User: How can a small helical binder grip a surface where exposed hydrophobic side chains and backbone groups lie among many glutamates? The target is the molecular chaperone DnaJ, or a portion of it.

Target sequence: MQGVDPMTIIHECDRCNATGRVIETSDGFRCEGCYEEAQEQVRSEASCPECGRLGVTATGICYACENT

Starting binder: SEVERIREELEELRRRLRENRRIIDELKRMASPESLLSVEAHERQLNENERAADVLARRAERPGAEQRLEMGQRLADETEADIMFLLSRIRAAQ

Computed backbone of the complex, before any changes:
């Protein structure tokens, strides 16, 4: 049998049920995709409050405003 | 004024982010290989929280600053909950 590293833990994502490596959060296990999606989905639909462009970064303003 | 209040609350937020940074640094020293994916993911979120606070500090008088402060506070709460949960679990296993 090929060695299975006992330190590699396979868990199920609580949001999408995919198995694999997960991020442990206070609210359950998340695959990287669901972890990142929880962070980003609302941003892509939001309008920048400074310029009105669609899409904001984690800072709450669009990339253009953020870099001025 | 509202800008002064925002700046005062932002200073408190920055203190919380510095404490979260200290916790992340401790987690990096004590985490097993099994936990490193989690620590790295929470550190990426903390990096974003810190950057967002820096941008808000420069733009506290701009439209939407109050909403962005509230979001920053909420995101800091989430990161704090995640890293404190992980720290507690690791300590219990030792």
């Amino acid at each position: 049998m090929q060695g299975v590293d006992p330190m590699t833990i396979i868990h199920e994502c609580d949001r999408c049920n995919a198995t694999g490596r997960v991020i442990e959060t206070s609210d359950g296990f998340r695959c990287e995709g669901c972890y990142e999606e929880a962070q980003e989905q609302v941003r892509s639909e939001a309008s920048c409050p400074e310029c009105g462009r669609l899409g904001v970064t984690a800072t709450g303003i669009c990339y253009a405003c953020e870099n001025t | 004024s509202e800008v002064e209040r925002i700046r005062e609350e932002l200073e408190e937020l920055r203190r919380r982010l510095r404490e979260n940074r200290r916790i992340i640094d401790e987690l990096k020293r004590m985490a097993s290989p099994e936990s490193l994916l989690s620590v790295e993911a929470h550190e990426r979120q903390l990096n974003e929280n810190e950057r967002a606070a820096d941008v808000l500090a420069r733009r506290a008088e701009r439209p939407g600053a109050e909403q962005r402060l509230e979001m920053g506070q909420r995101l800091a709460d989430e990161t704090e909950a995640d890293i404190m949960f992980l720290l507690s679990r690791i300590r219990a296993a030792q």

Advisor: It has to cover nonpolar patches while leaving polar groups with partners or water. All structures and outcomes here are computed predictions, plausible but untested by experiment. Each design changes the template, meaning the best binder so far.

User: Binder Phe85, in helix 3, rests against target Glu24 and Ser26. What does p.Phe85Val do?

Advisor: Binding is about as likely, by the model, so the template stays. Val85 touches only target Ser26, suggesting that the ring is dispensable.

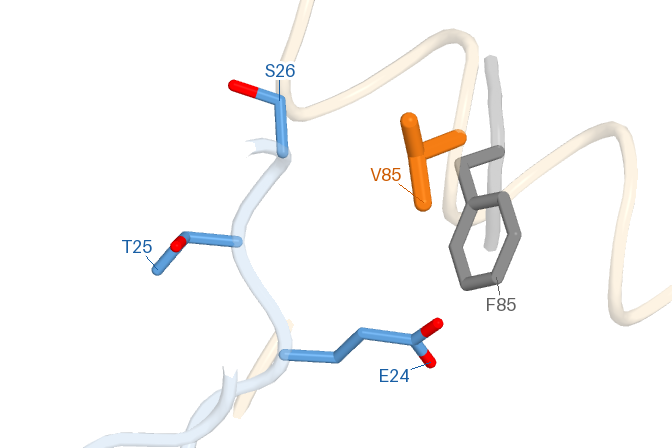
The p.Phe85Val change beside target Glu24 and Ser26, with the old side chain gray, the new one orange and target residues blue. The close-ups each come from a single predicted structure, whose polar contacts are dashed; the text follows the consensus of the predictions, so the two can differ.

User: Binder Arg68 touches target Pro49 and Ile61, pairs with Glu50 and hydrogen-bonds to the Thr59 backbone. What about p.Arg68Phe?

Advisor: No real difference is expected, and it is not kept. Phe68 lies against target Pro49 and Gly60, where nonpolar contact may offset the lost polar bonds.

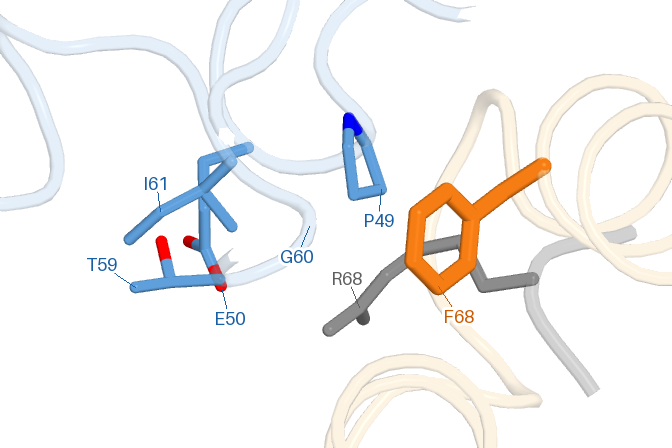
The p.Arg68Phe change near target Pro49, Glu50 and Gly60.

User: Binder Ser35, in helix 2, has no steady partner. Suppose p.Ser35Arg accompanies p.Phe85Val?

Advisor: This design is more likely to bind, by the model, and both changes enter the template. Arg35 forms a salt bridge with target Glu24. Since the valine alone is neutral, the arginine probably supplies the gain.

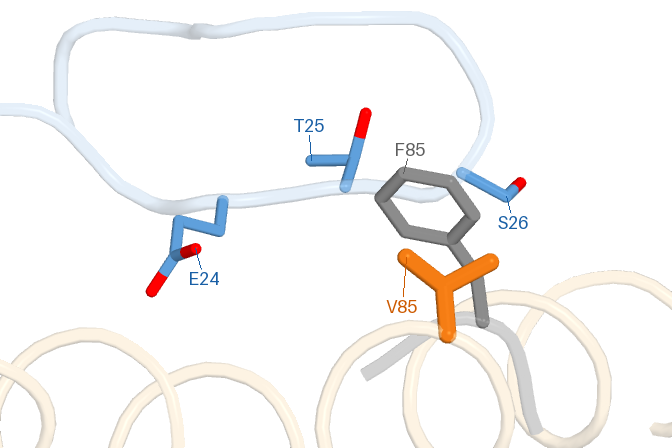
The p.Phe85Val change beside target Glu24, Thr25 and Ser26.

User: Binder Arg44 forms salt bridges with target Glu32 and Glu36. How does p.Arg44Thr fare?

Advisor: It is expected to hurt, so Arg44 stays. Threonine finds no lasting contact, presumably lacking the reach and charge to engage those glutamates.

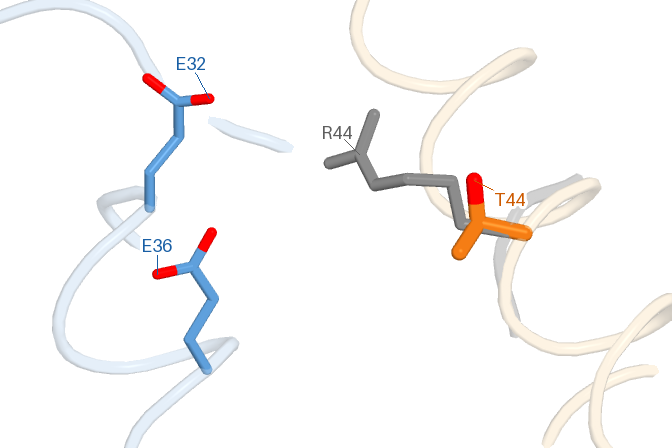
The p.Arg44Thr change with target Glu32 and Glu36.

User: Binder Ala41 touches target Ile23 and Tyr35, while binder Arg68 now meets target Glu50, Gly60 and Ile61. What of p.Ala41His with p.Arg68Glu?

Advisor: Binding becomes far less likely, by the model, and both are dropped. His41 adds a hydrogen bond to target Glu32, but Glu68 touches only target Pro49. Repulsion from target Glu50 could contribute, though neither change is isolated.

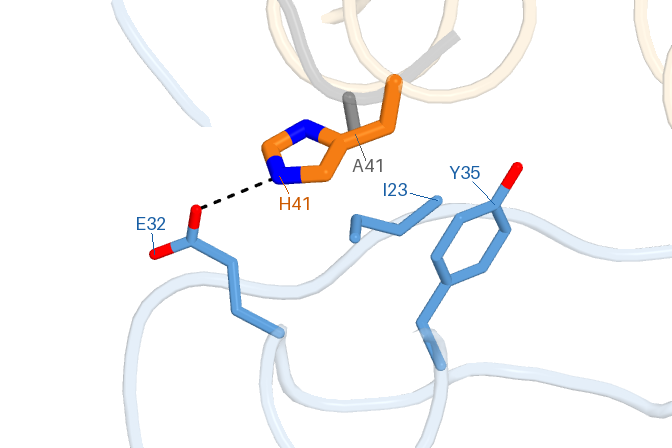
The p.Ala41His change among target Ile23, Glu32 and Tyr35.

User: Binder His42 hydrogen-bonds to target Tyr35 and the Glu24 backbone. What happens with p.His42Trp?

Advisor: The change is expected to hurt, and His42 remains. Tryptophan contacts target Ile23, Thr25 and Tyr35 but makes neither hydrogen bond, so bulk seems a poor substitute for polar fit.

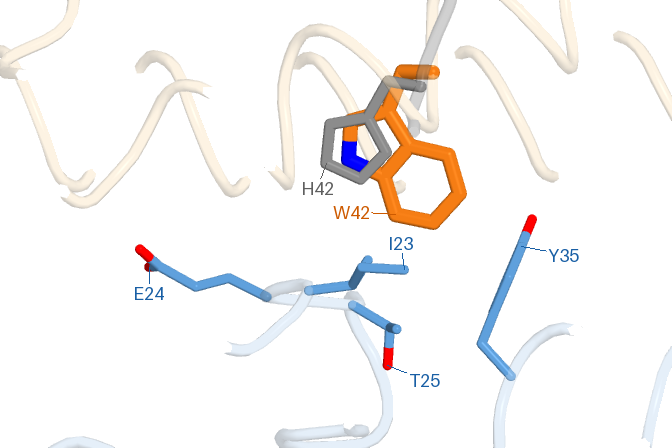
The p.His42Trp change near target Ile23, Glu24, Thr25 and Tyr35.

User: Binder Pro63, in a loop, only grazes target Pro49 and Glu50. And p.Pro63Trp?

Advisor: By the model, this design is much less likely to bind, and it is set aside. It cannot be placed reliably on the target, so contacts offer no explanation. Proline's rigidity may shape the loop.

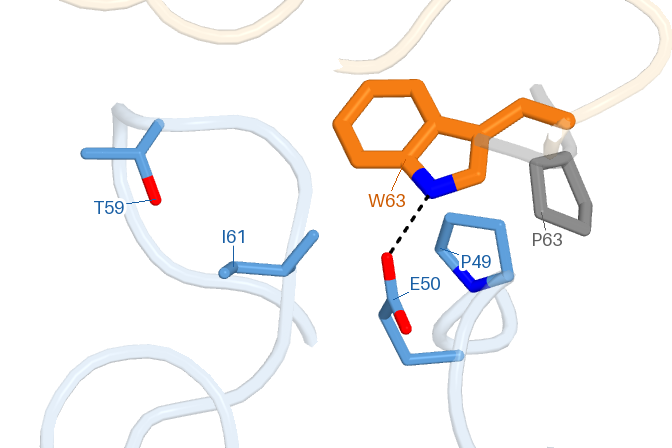
The p.Pro63Trp change near target Pro49 and Glu50.

User: Binder Arg68 still pairs with target Glu50 and touches Gly60 and Ile61. What does p.Arg68Tyr bring?

Advisor: It is expected to help and joins the template. Tyr68 sits against target Pro49, Val56 and Gly60, hydrogen-bonding to the Gly60 backbone. That bond may distinguish it from phenylalanine, although their templates differ.

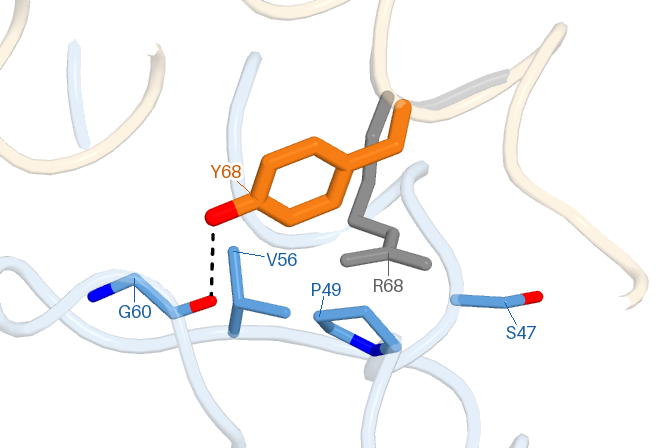
The p.Arg68Tyr change by target Pro49, Val56 and Gly60, with the old binder laid onto the new pose.

User: Binder Ala41 meets target Ile23 and Tyr35, and binder Val85 meets target Ser26. How about p.Ala41Gln with p.Val85Ser?

Advisor: The pair is expected to be neutral, leaving the template unchanged. Both positions keep those neighbors, which may explain it, although the hydrogen bond from binder position 41's backbone to target Tyr35 disappears.

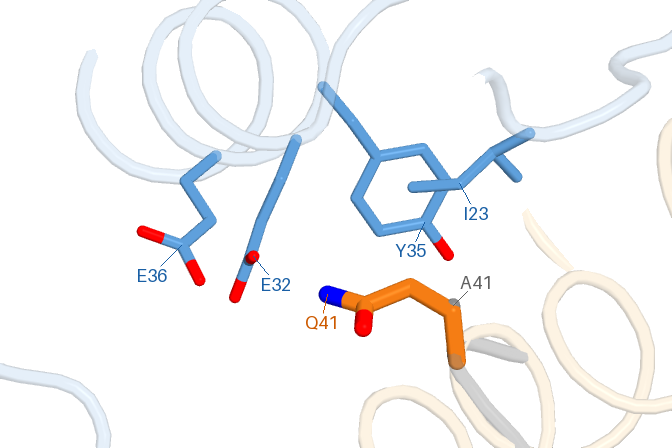
The p.Ala41Gln change among target Ile23, Glu32 and Tyr35.

User: Binder Glu34 touches target Met7 and Ile9, sharing a backbone hydrogen bond with Met7. Binder Arg51 leans on target Thr59. What follows from p.Glu34Tyr with p.Arg51Ser?

Advisor: Together they are expected to hurt badly, and neither is kept. No dependable arrangement of the complex emerges, leaving the cause open.

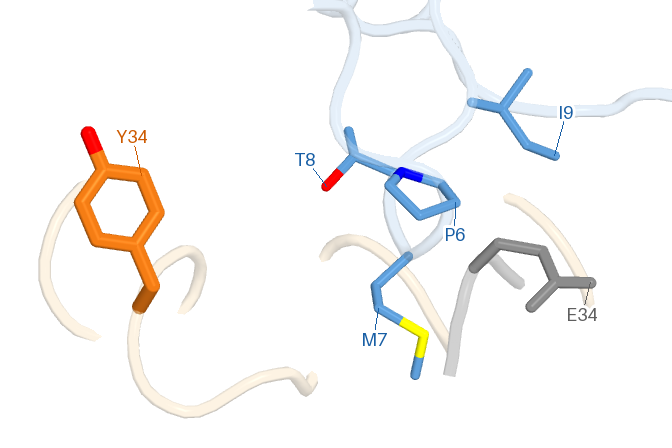
The p.Glu34Tyr change near target Met7 and Ile9, with the variant laid onto the earlier pose.

User: Binder His42 bonds to target Glu24 and Tyr35, while binder Glu78 brushes target Val42. What about p.His42Lys with p.Glu78Ile?

Advisor: The model makes binding less likely, so the template stands. Lys42 keeps the bond to the target's Glu24 backbone but loses Tyr35, and Ile78 only skims target Gln39 and Val42. Losing the tyrosine is a plausible cause, though not isolated.

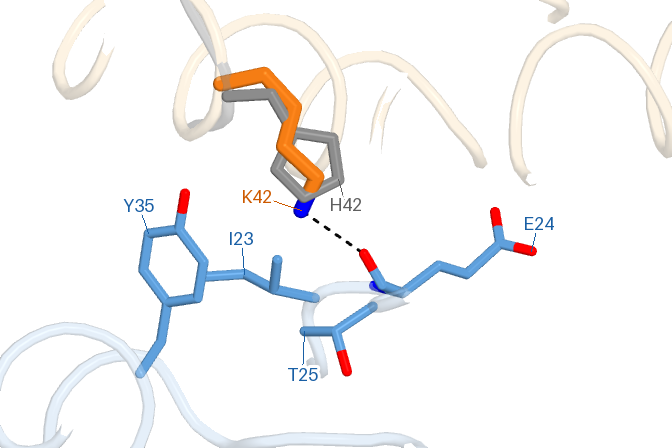
The p.His42Lys change beside target Glu24 and Tyr35.

User: Binder Val85 touches target Ser26, and binder Arg89 pairs with target Glu24. And p.Val85His with p.Arg89Ser?

Advisor: Predicted binding hardly shifts, and neither is adopted. Ser89 gives up the salt bridge, while His85 hydrogen-bonds to target Glu24 and contacts Thr25 and Ser26, perhaps compensating.

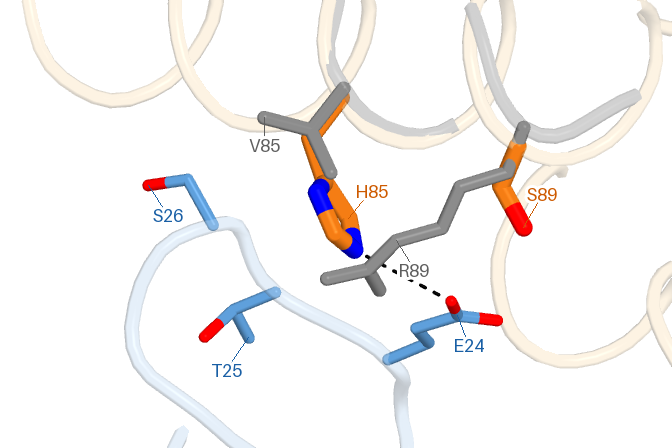
The p.Val85His and p.Arg89Ser changes by target Glu24, Thr25 and Ser26.

User: What does p.Glu34Tyr do alone, replacing the glutamate beside target Met7 and Ile9?

Advisor: It is expected neither to help nor to hurt, so Glu34 stays. Tyr34 lies against target Met7 and Thr8. This tolerance suggests that the earlier pair's large loss comes from p.Arg51Ser, alone or in combination.

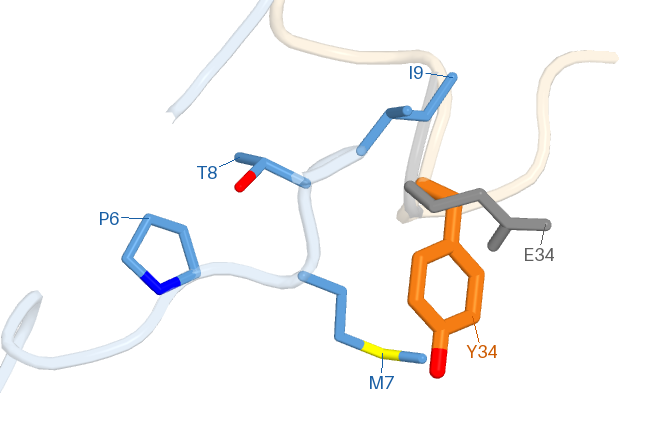
The p.Glu34Tyr change beside target Met7, Thr8 and Ile9.

User: Binder Ala41 adjoins target Ile23 and Tyr35. Binder Arg59, in the loop, touches target Pro49 and pairs with Glu50. How does p.Ala41Leu with p.Arg59Asn fare?

Advisor: Binding is more likely, by the model, and this becomes the template. Leu41 keeps alanine's contacts and reaches target Glu32, while Asn59 retains target Pro49 without the salt bridge. Leucine may cover the nonpolar patch better, but either change could be responsible.

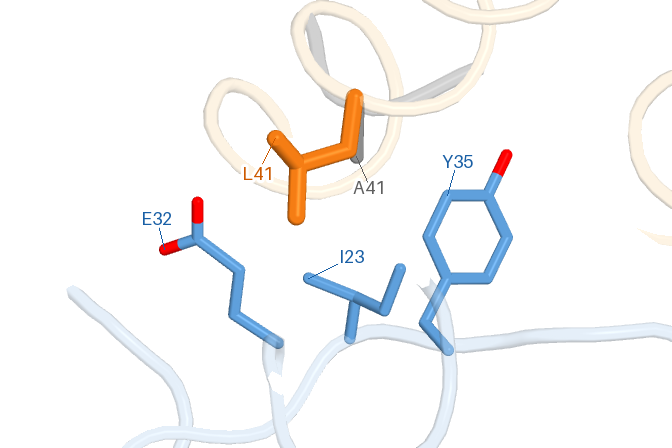
The p.Ala41Leu change among target Ile23, Glu32 and Tyr35.

User: Binder His42 touches target Thr25 and still bonds to Glu24 and Tyr35. What of p.His42Arg?

Advisor: It is expected to hurt greatly and is discarded. Arginine keeps only the bond to the target's Glu24 backbone, and binder Ser38 loses its own bond there. Histidine's compact ring seems suited to bridging both partners.

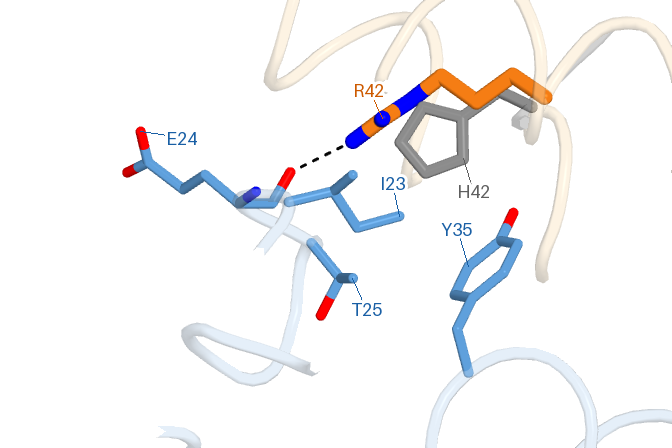
The p.His42Arg change near target Glu24, Thr25 and Tyr35.

User: Binder Arg35 pairs with target Glu24, and binder Asn59 touches target Pro49. What about p.Arg35Thr with p.Asn59Arg?

Advisor: This design is less likely to bind, by the model, so the template holds. Thr35 has no steady partner. Arg59 regains target Glu50, but binder Arg58 loses its salt bridge there. Losing Arg35 may be the cost, consistent with its earlier benefit, though the changes are not separated.

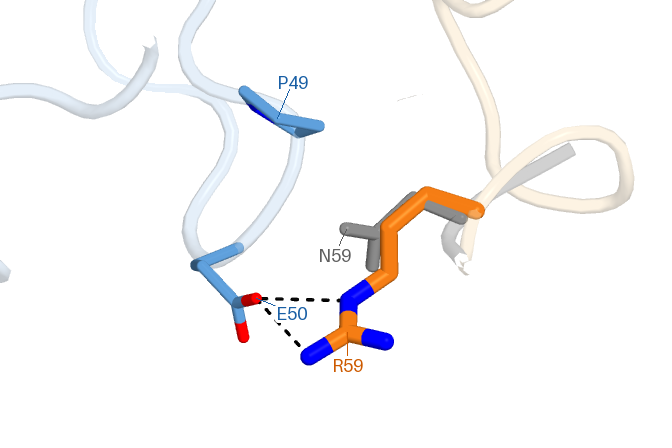
The p.Asn59Arg change beside target Pro49 and Glu50.

User: Which design is best overall?

Advisor: The one carrying p.Ser35Arg, p.Ala41Leu, p.Arg59Asn, p.Arg68Tyr and p.Phe85Val, which by the model is far more likely to bind than the start.

Its sequence: SEVERIREELEELRRRLRENRRIIDELKRMASPERLLSVELHERQLNENERAADVLARNAERPGAEQYLEMGQRLADETEADIMVLLSRIRAAQ

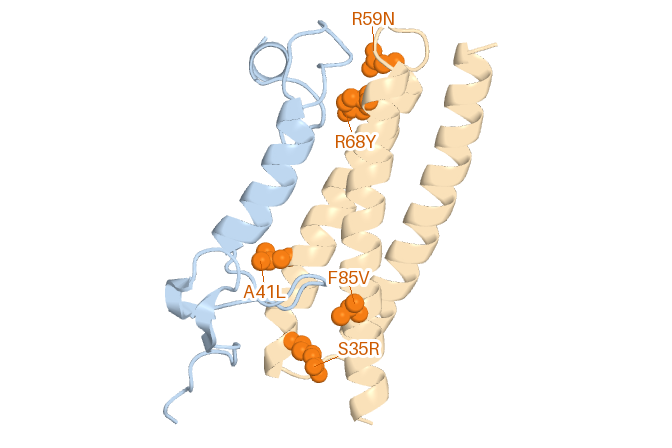
The final complex, with the target pale blue, the binder pale orange and side chains differing from the start as orange spheres.

User: What does this target want from a binder?

Advisor: Around target Ile23, Glu24 and Tyr35, the predictions favor a binder with histidine at 42 for its bridging hydrogen bonds and arginine at 35 for its charge. Nonpolar Leu41 is favored there too, at least together with Asn59. They also favor binder Arg44 near target Glu32 and Glu36, although its salt bridges are absent from the final complex. Against target Pro49 and Gly60, they prefer binder Tyr68, an aromatic residue that also hydrogen-bonds.

Binder positions 34 and 85 appear tolerant. The predictions argue against replacing His42 or Pro63 with larger residues, or shortening Arg44. Less certainly, they argue against shortening Arg35 or Arg51, or placing an acid at binder position 68, close to target Glu50.